User: The target is an HPt domain-containing protein from Yersinia, possibly just one domain of it: MSDSSFNARFYASVRDYLGRIEEMITQGDLATAQKTGHKMLGLCQLFGTPEQVALCEELENARDLSHLQQTLSRFYAQIDNTEV

The starting nanobody, numbered sequentially along its chain, is: QVQLVESGGGLVQAGGSLRLSCAVSGRTSSITVVGWFRQAPGKEREFVATIAWNLDFTLYADSVKGRFTISRDTAKNMVFLQMNSLKIEDTALYYCAVSVSRGLRNPDGVEVYNYWGQGTQVTVSS

Backbone model:
Amino acid sequence: MSDSSFNARFYASVRDYLGRIEEMITQGDLATAQKTGHKMLGLCQLFGTPEQVALCEELENARDLSHLQQTLSRFYAQIDNTEV
Amino acid sequence: QVQLVESGGGLVQAGGSLRLSCAVSGRTSSITVVGWFRQAPGKEREFVATIAWNLDFTLYADSVKGRFTISRDTAKNMVFLQMNSLKIEDTALYYCAVSVSRGLRNPDGVEVYNYWGQGTQVTVSS
Repeated sequence: MSDSSFNARFYASVRDYLGRIEEMITQGDLATAQKTGHKMLGLCQLFGTPEQVALCEELENARDLSHLQQTLSRFYAQIDNTEV
Repeated sequence: QVQLVESGGGLVQAGGSLRLSCAVSGRTSSITVVGWFRQAPGKEREFVATIAWNLDFTLYADSVKGRFTISRDTAKNMVFLQMNSLKIEDTALYYCAVSVSRGLRNPDGVEVYNYWGQGTQVTVSS
């Protein structure tokens, strides 16, 4: 089994969650985005890095849509740099 | 600290189906992932599928994608492997395995699993 098979599956899951949060930002739905961040936290606690866990905590606790958008952008940058 | 008992193996014709069960007991509160592995005679143990215990995440070996489905019932401490469209090359001793680790980077590797069952034989005939 290739080492990249798990990585691809894990990061596909992470990107799927981030995409859902993008849509919730577009719809102005902070509460649902925070709940989605909580679900991501479980995934990242199991398979992610400590930095990814911290980013999930920031999404879950985002104060407003602007904070959510900034955190989302940082999360995309983190996984673009970490996924190999 | 965790005991695993597989069941549901047997003899089946190619194209047929089987459902394997894994009963998990002992200190189950620390379980993070449960996997199925298989070993054919003369071959190394190979990954089949894994499922996270408390969240929606599954991973399958390419050779079984679309044919096998892993599922669990955490209230009953059970994990299942539904095997459809069975092929002769699926013949093997099937093991369930449990990890109690977090920060896993390769849940498809045998080395991350702490506890193993004794296996159930699946034999696919033409």

Advisor: All structures and binding effects here are computational predictions, not experimental measurements.

User: What does V33T+L55V do to the nanobody?

Advisor: Predicted binding is about unchanged, so the starting design remains the running best. In CDR1, V33 rests against the target's L46 and F47, whereas the more polar T33 only grazes F47. In CDR2, the shorter V55 keeps leucine's contacts with the target's G42, L43 and L46. The binder's R105 also shifts, gaining a hydrogen bond to the target's N7 while letting go of G48 and T49.

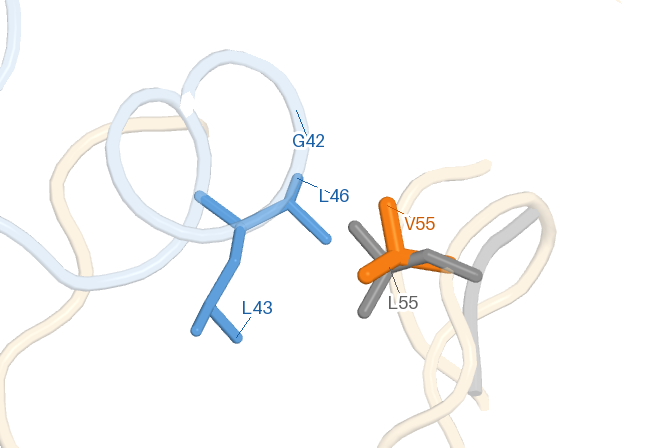
L55V beside the target's G42, L43 and L46, with the old side chain gray, the new one orange and target residues blue. Dashes in these pictures mark polar contacts in a single prediction; the text counts only contacts that most of the models share.

User: What about R102F+L104I, in CDR3?

Advisor: This variant comes out ahead in the prediction and becomes the running best. R102 only brushes the target's Q45 and L46, while F102 settles against Q45. Like leucine, I104 makes a backbone-to-backbone hydrogen bond with the target's L46 and leans on F47. The ring may supply useful packing, but either edit could be responsible.

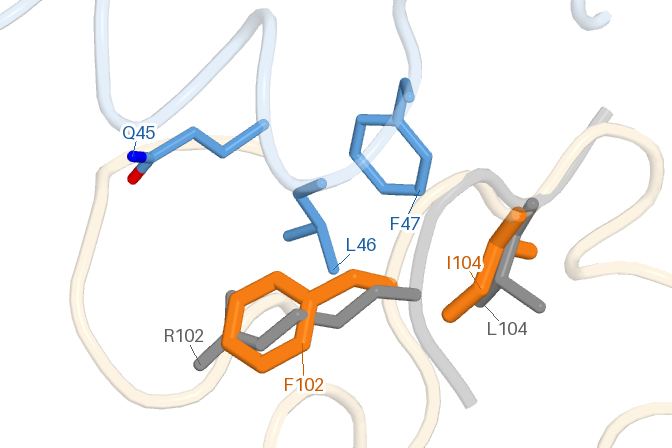
L104I and R102F with the target's Q45, L46 and F47.

User: Building on that, A52F+F102Y?

Advisor: Predicted binding is sharply reduced. Beforehand, A52 in CDR2 lightly touches the target's L46, and F102 lies against Q45. The variant has no reliable pose, so its contacts are unknown. A large ring may not fit at 52, though tyrosine's added hydroxyl cannot be ruled out.

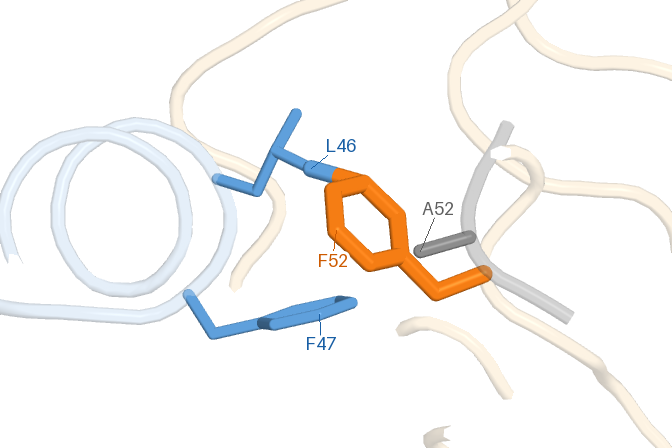
A52F with the target's L46 and F47.

User: How does L55A+L59E fare?

Advisor: It falls far behind in the prediction. A55 hardly reaches the target's G42 and L43, which leucine covers. E59 forms a salt bridge with the target's R9 and touches M1, but gives up leucine's packing on F6. The binder's V33 also loses L46, while F102 gains it. The salt bridge apparently cannot make up for the lost nonpolar contact.

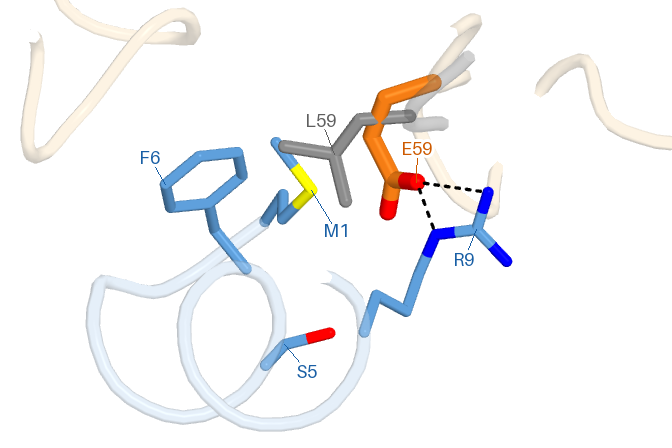
L59E with the target's M1, S5, F6 and R9.

User: And V33N+P107F?

Advisor: These edits are expected to hurt badly. In the running best, V33 meets the target's L46 and F47, and P107 in CDR3 meets F6 and F47. No dependable pose emerges for the variant. Asparagine may be too polar for that greasy patch, and replacing proline may disturb the loop's shape.

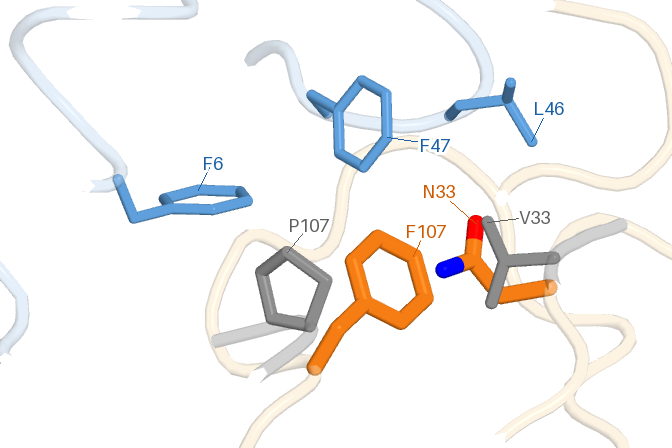
P107F and V33N with the target's F6, L46 and F47.

User: What happens with F57P+L59W?

Advisor: Predicted binding drops steeply, and the nanobody cannot be placed with confidence. In CDR2, F57 normally spans the target's F6, R9, L43 and F47, with L59 alongside on F6 and R9. Proline removes that broad ring and constrains the backbone, while tryptophan adds bulk nearby. Either could be damaging.

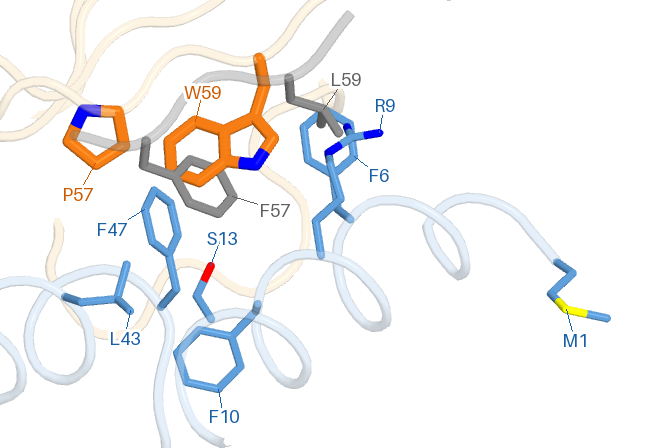
L59W and F57P with the target's M1, F6, R9, F10, S13, L43 and F47.

User: Does F102L+D108N change anything?

Advisor: It comes out about level in the prediction, so the running best stays. L102 contacts the target's Q45 and L46, suggesting that this position need not be aromatic. In CDR3, N108 removes a negative charge close to the target's D3 and touches M1, and the binder's L55 picks up L46. None of this yields a clear net gain.

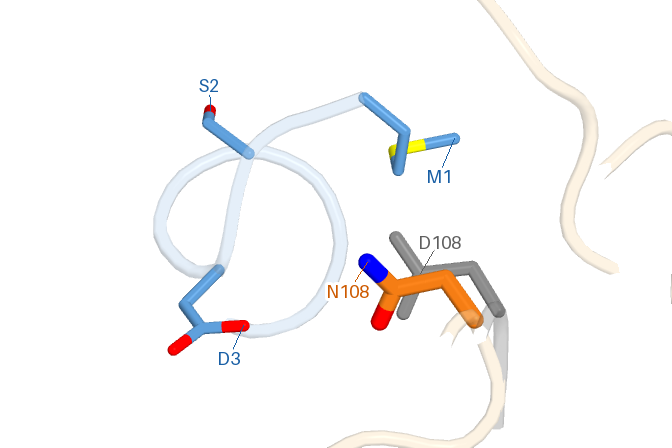
D108N with the target's M1, S2 and D3.

User: What about A52K+F57R?

Advisor: The prediction puts it far behind, with no trustworthy pose. Both edits put long, positive side chains by a largely nonpolar surface, where A52 skims the target's L46 and F57 covers F6, R9, L43 and F47. Burying charge is probably costly, and R57 might also repel the target's R9.

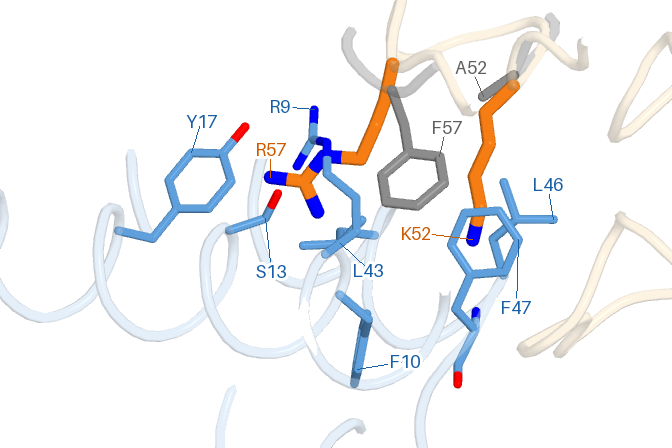
F57R and A52K, with the variant laid onto the earlier design's pose, beside the target's R9, F10, S13, Y17, L43, L46 and F47.

User: And S101D+D108N?

Advisor: Predicted binding is essentially unchanged, and neither edit is kept. Position 101 in CDR3 only grazes the target's L46, as serine or aspartate. N108 has faint contact with the target's S2, D3 and F6. Again, removing the like charge near D3 brings no evident benefit, so that repulsion may matter little.

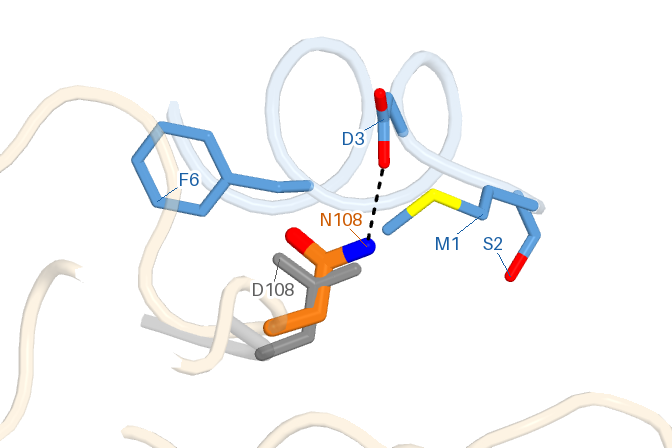
D108N with the target's M1, S2, D3 and F6.

User: How about T58I+F102A?

Advisor: This pair is expected to hurt. In CDR2, I58 retains threonine's hydrogen bond to the target's R9, which comes from the binder's backbone. A102 scarcely reaches the target's Q45 and L46, giving up the ring's packing. That loss is a plausible cause, although T58I may contribute.

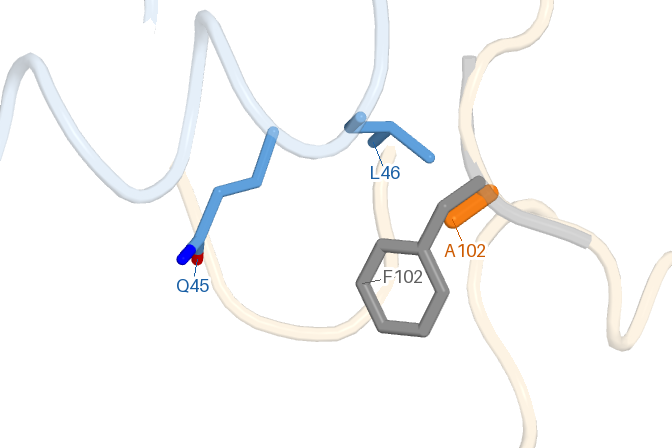
F102A with the target's Q45 and L46.

User: What does F57M+L59M do?

Advisor: Predicted binding is greatly reduced. M57 still meets the target's R9, L43 and F47 but loses F6, and M59 touches D3 and F6 while losing R9. The binder's T58 also drops its hydrogen bond to R9, and V33 comes off L46. Methionine is hydrophobic but flexible, so shape seems to matter here as well as greasiness.

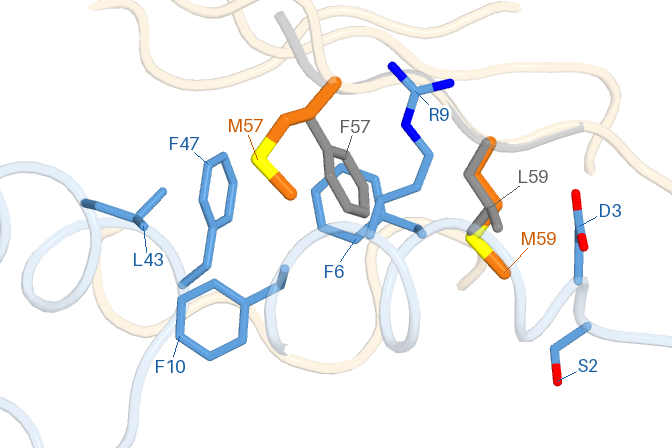
F57M and L59M, with the old binder laid onto the new pose, beside the target's S2, D3, F6, R9, F10, L43 and F47.

User: And G103L+I104P, in CDR3?

Advisor: It trails by a wide margin in the prediction. The backbone hydrogen bonds from G103 to the target's Q45 and L46, and from I104 to L46, all vanish. L103 makes only glancing contact, and P104 touches L46 but not F47. The binder's V33 and F102 lose L46 and Q45, respectively. Proline has no backbone NH to donate, and leucine may not adopt glycine's conformation, so either could undo the pairing.

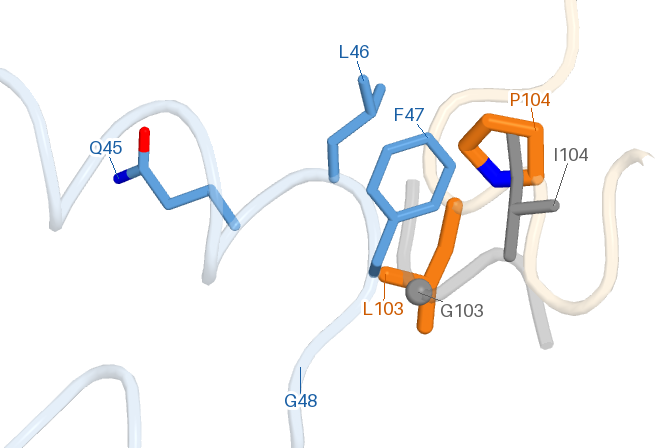
G103L and I104P with the target's Q45, L46, F47 and G48.

User: What about T32Y+R105W?

Advisor: A large loss of binding is predicted, with no credible pose. In the running best, T32 in CDR1 sits against the target's L46, and R105 in CDR3 just brushes F6. The new rings may crowd the interface, but the contacts do not settle the cause.

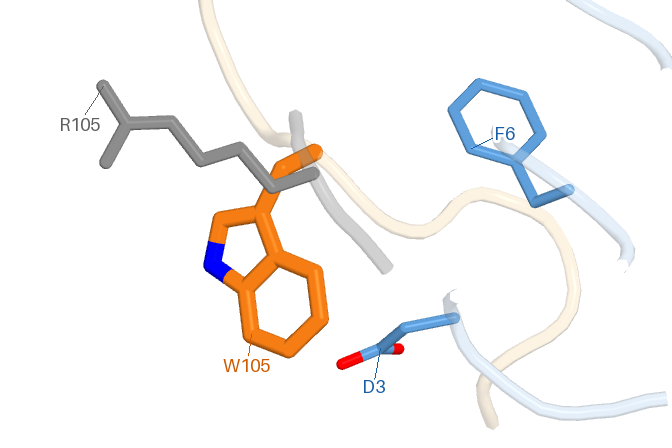
R105W with the target's D3 and F6.

User: How does F57L+T58I do?

Advisor: It comes out far behind in the prediction and lacks a reliable pose. Leucine may be too small to cover the target's F6, R9, L43 and F47 as F57 does. I58 keeps its backbone bond to R9 when paired with F102A, which makes F57L the likelier cause without proving it.

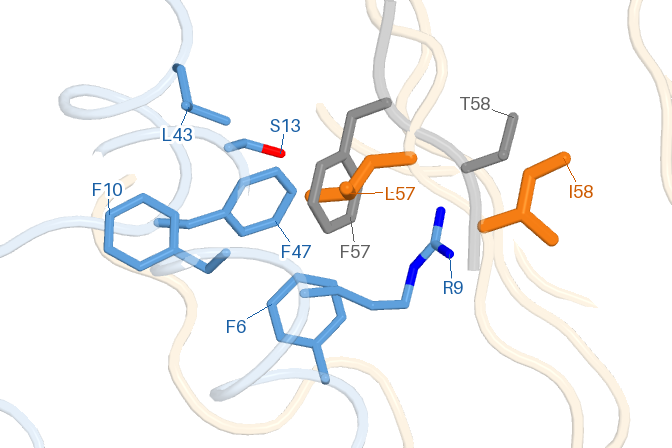
F57L and T58I with the target's F6, R9, F10, S13, L43 and F47.

User: And F57A+F102M?

Advisor: This is expected to hurt severely, and the pose is again uncertain. Alanine strips away the ring lying across the target's F6, R9, L43 and F47. Methionine replaces the ring on Q45, where leucine appears tolerable, so suspicion falls mainly on F57A.

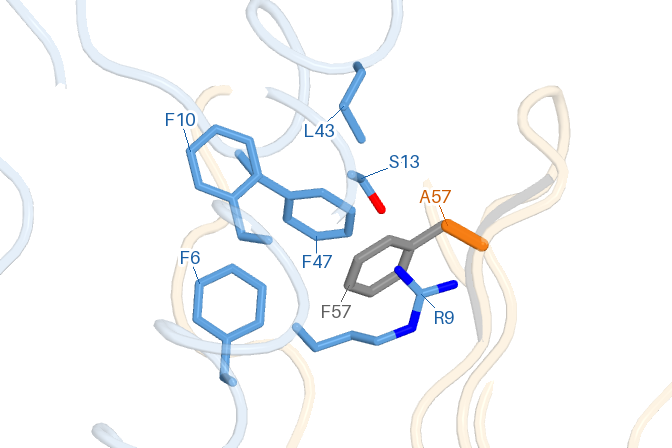
F57A, with the variant laid onto the earlier design's pose, beside the target's F6, R9, F10, S13, L43 and F47.

User: What happens with T58Q+I104W?

Advisor: Predicted binding is reduced. Q58 keeps the backbone bond to the target's R9. W104 touches the target's L46 but loses isoleucine's backbone bond there and its packing on F47. The binder's V33 also leaves L46, while N106 gains a hydrogen bond to the target's D3 and contact with F6. Tryptophan's bulk may displace the loop.

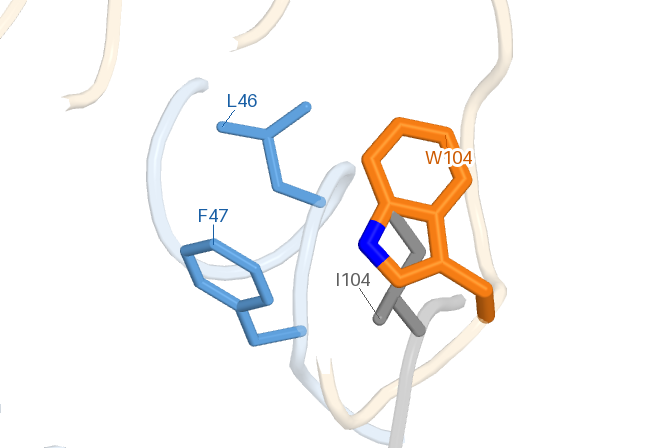
I104W with the target's L46 and F47.

User: What about V33I+L55V?

Advisor: Predicted binding is improved, making this the running best. I33 contacts the target's L46 and F47, as valine does, and V55 keeps G42 and L43. With the same partners, the contacts alone do not explain the gain. Isoleucine's extra carbon may fill the space more snugly, since L55V paired with V33T is neutral, but that comparison uses the starting design and isolates neither edit.

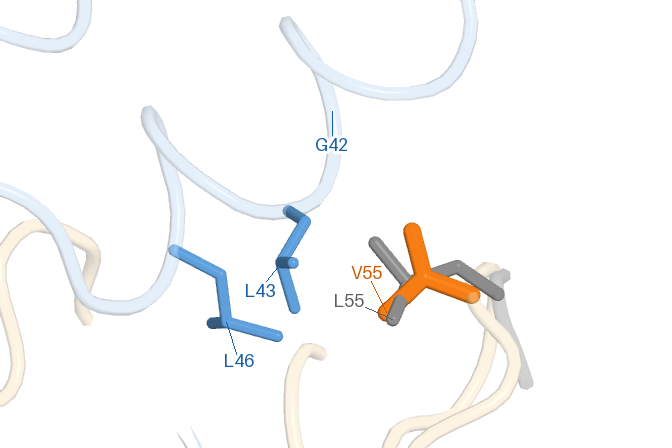
L55V with the target's G42, L43 and L46.

User: Which design is best overall?

Advisor: The one carrying V33I+L55V+R102F+L104I, which comes out far ahead of the start in the prediction, with a moderately confident interface.

Its sequence is: QVQLVESGGGLVQAGGSLRLSCAVSGRTSSITIVGWFRQAPGKEREFVATIAWNVDFTLYADSVKGRFTISRDTAKNMVFLQMNSLKIEDTALYYCAVSVSFGIRNPDGVEVYNYWGQGTQVTVSS

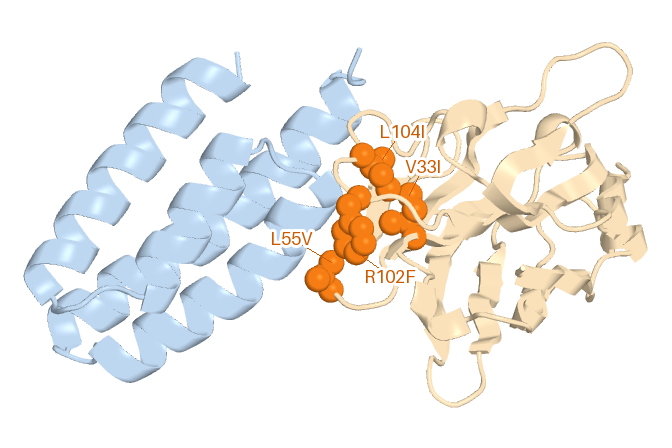
The whole final complex, with the target pale blue, the binder pale orange and side chains that differ from the start as orange spheres.

User: So what does this target want from a binder?

Advisor: The predictions favor close nonpolar packing on the target's helical patch of F6, L43, L46 and F47, supported by backbone hydrogen bonds. Because edits come in pairs, individual preferences are inferences.

Phenylalanine at binder position 57 looks central: it covers the target's F6, R9, F10, L43 and F47 in the best design, and every variant replacing it falls far behind. Branched hydrophobic side chains suit the positions around it, with isoleucine at 33, valine or leucine at 55, and leucine at 59. The T58 backbone bonds to the target's R9.

In CDR3, the predictions favor phenylalanine or leucine at 102 against the target's Q45, then glycine at 103 and isoleucine or leucine at 104, preserving the backbone pairing with L46. P107 rests on the target's F6 and F47.

They disfavor bulky replacements at 32, 52 and 104, charge at 52, 57 or 59, alanine at 55 or 102, and proline at 57 or 104. Charge changes at the edge, at 101 and 108, show no clear predicted benefit.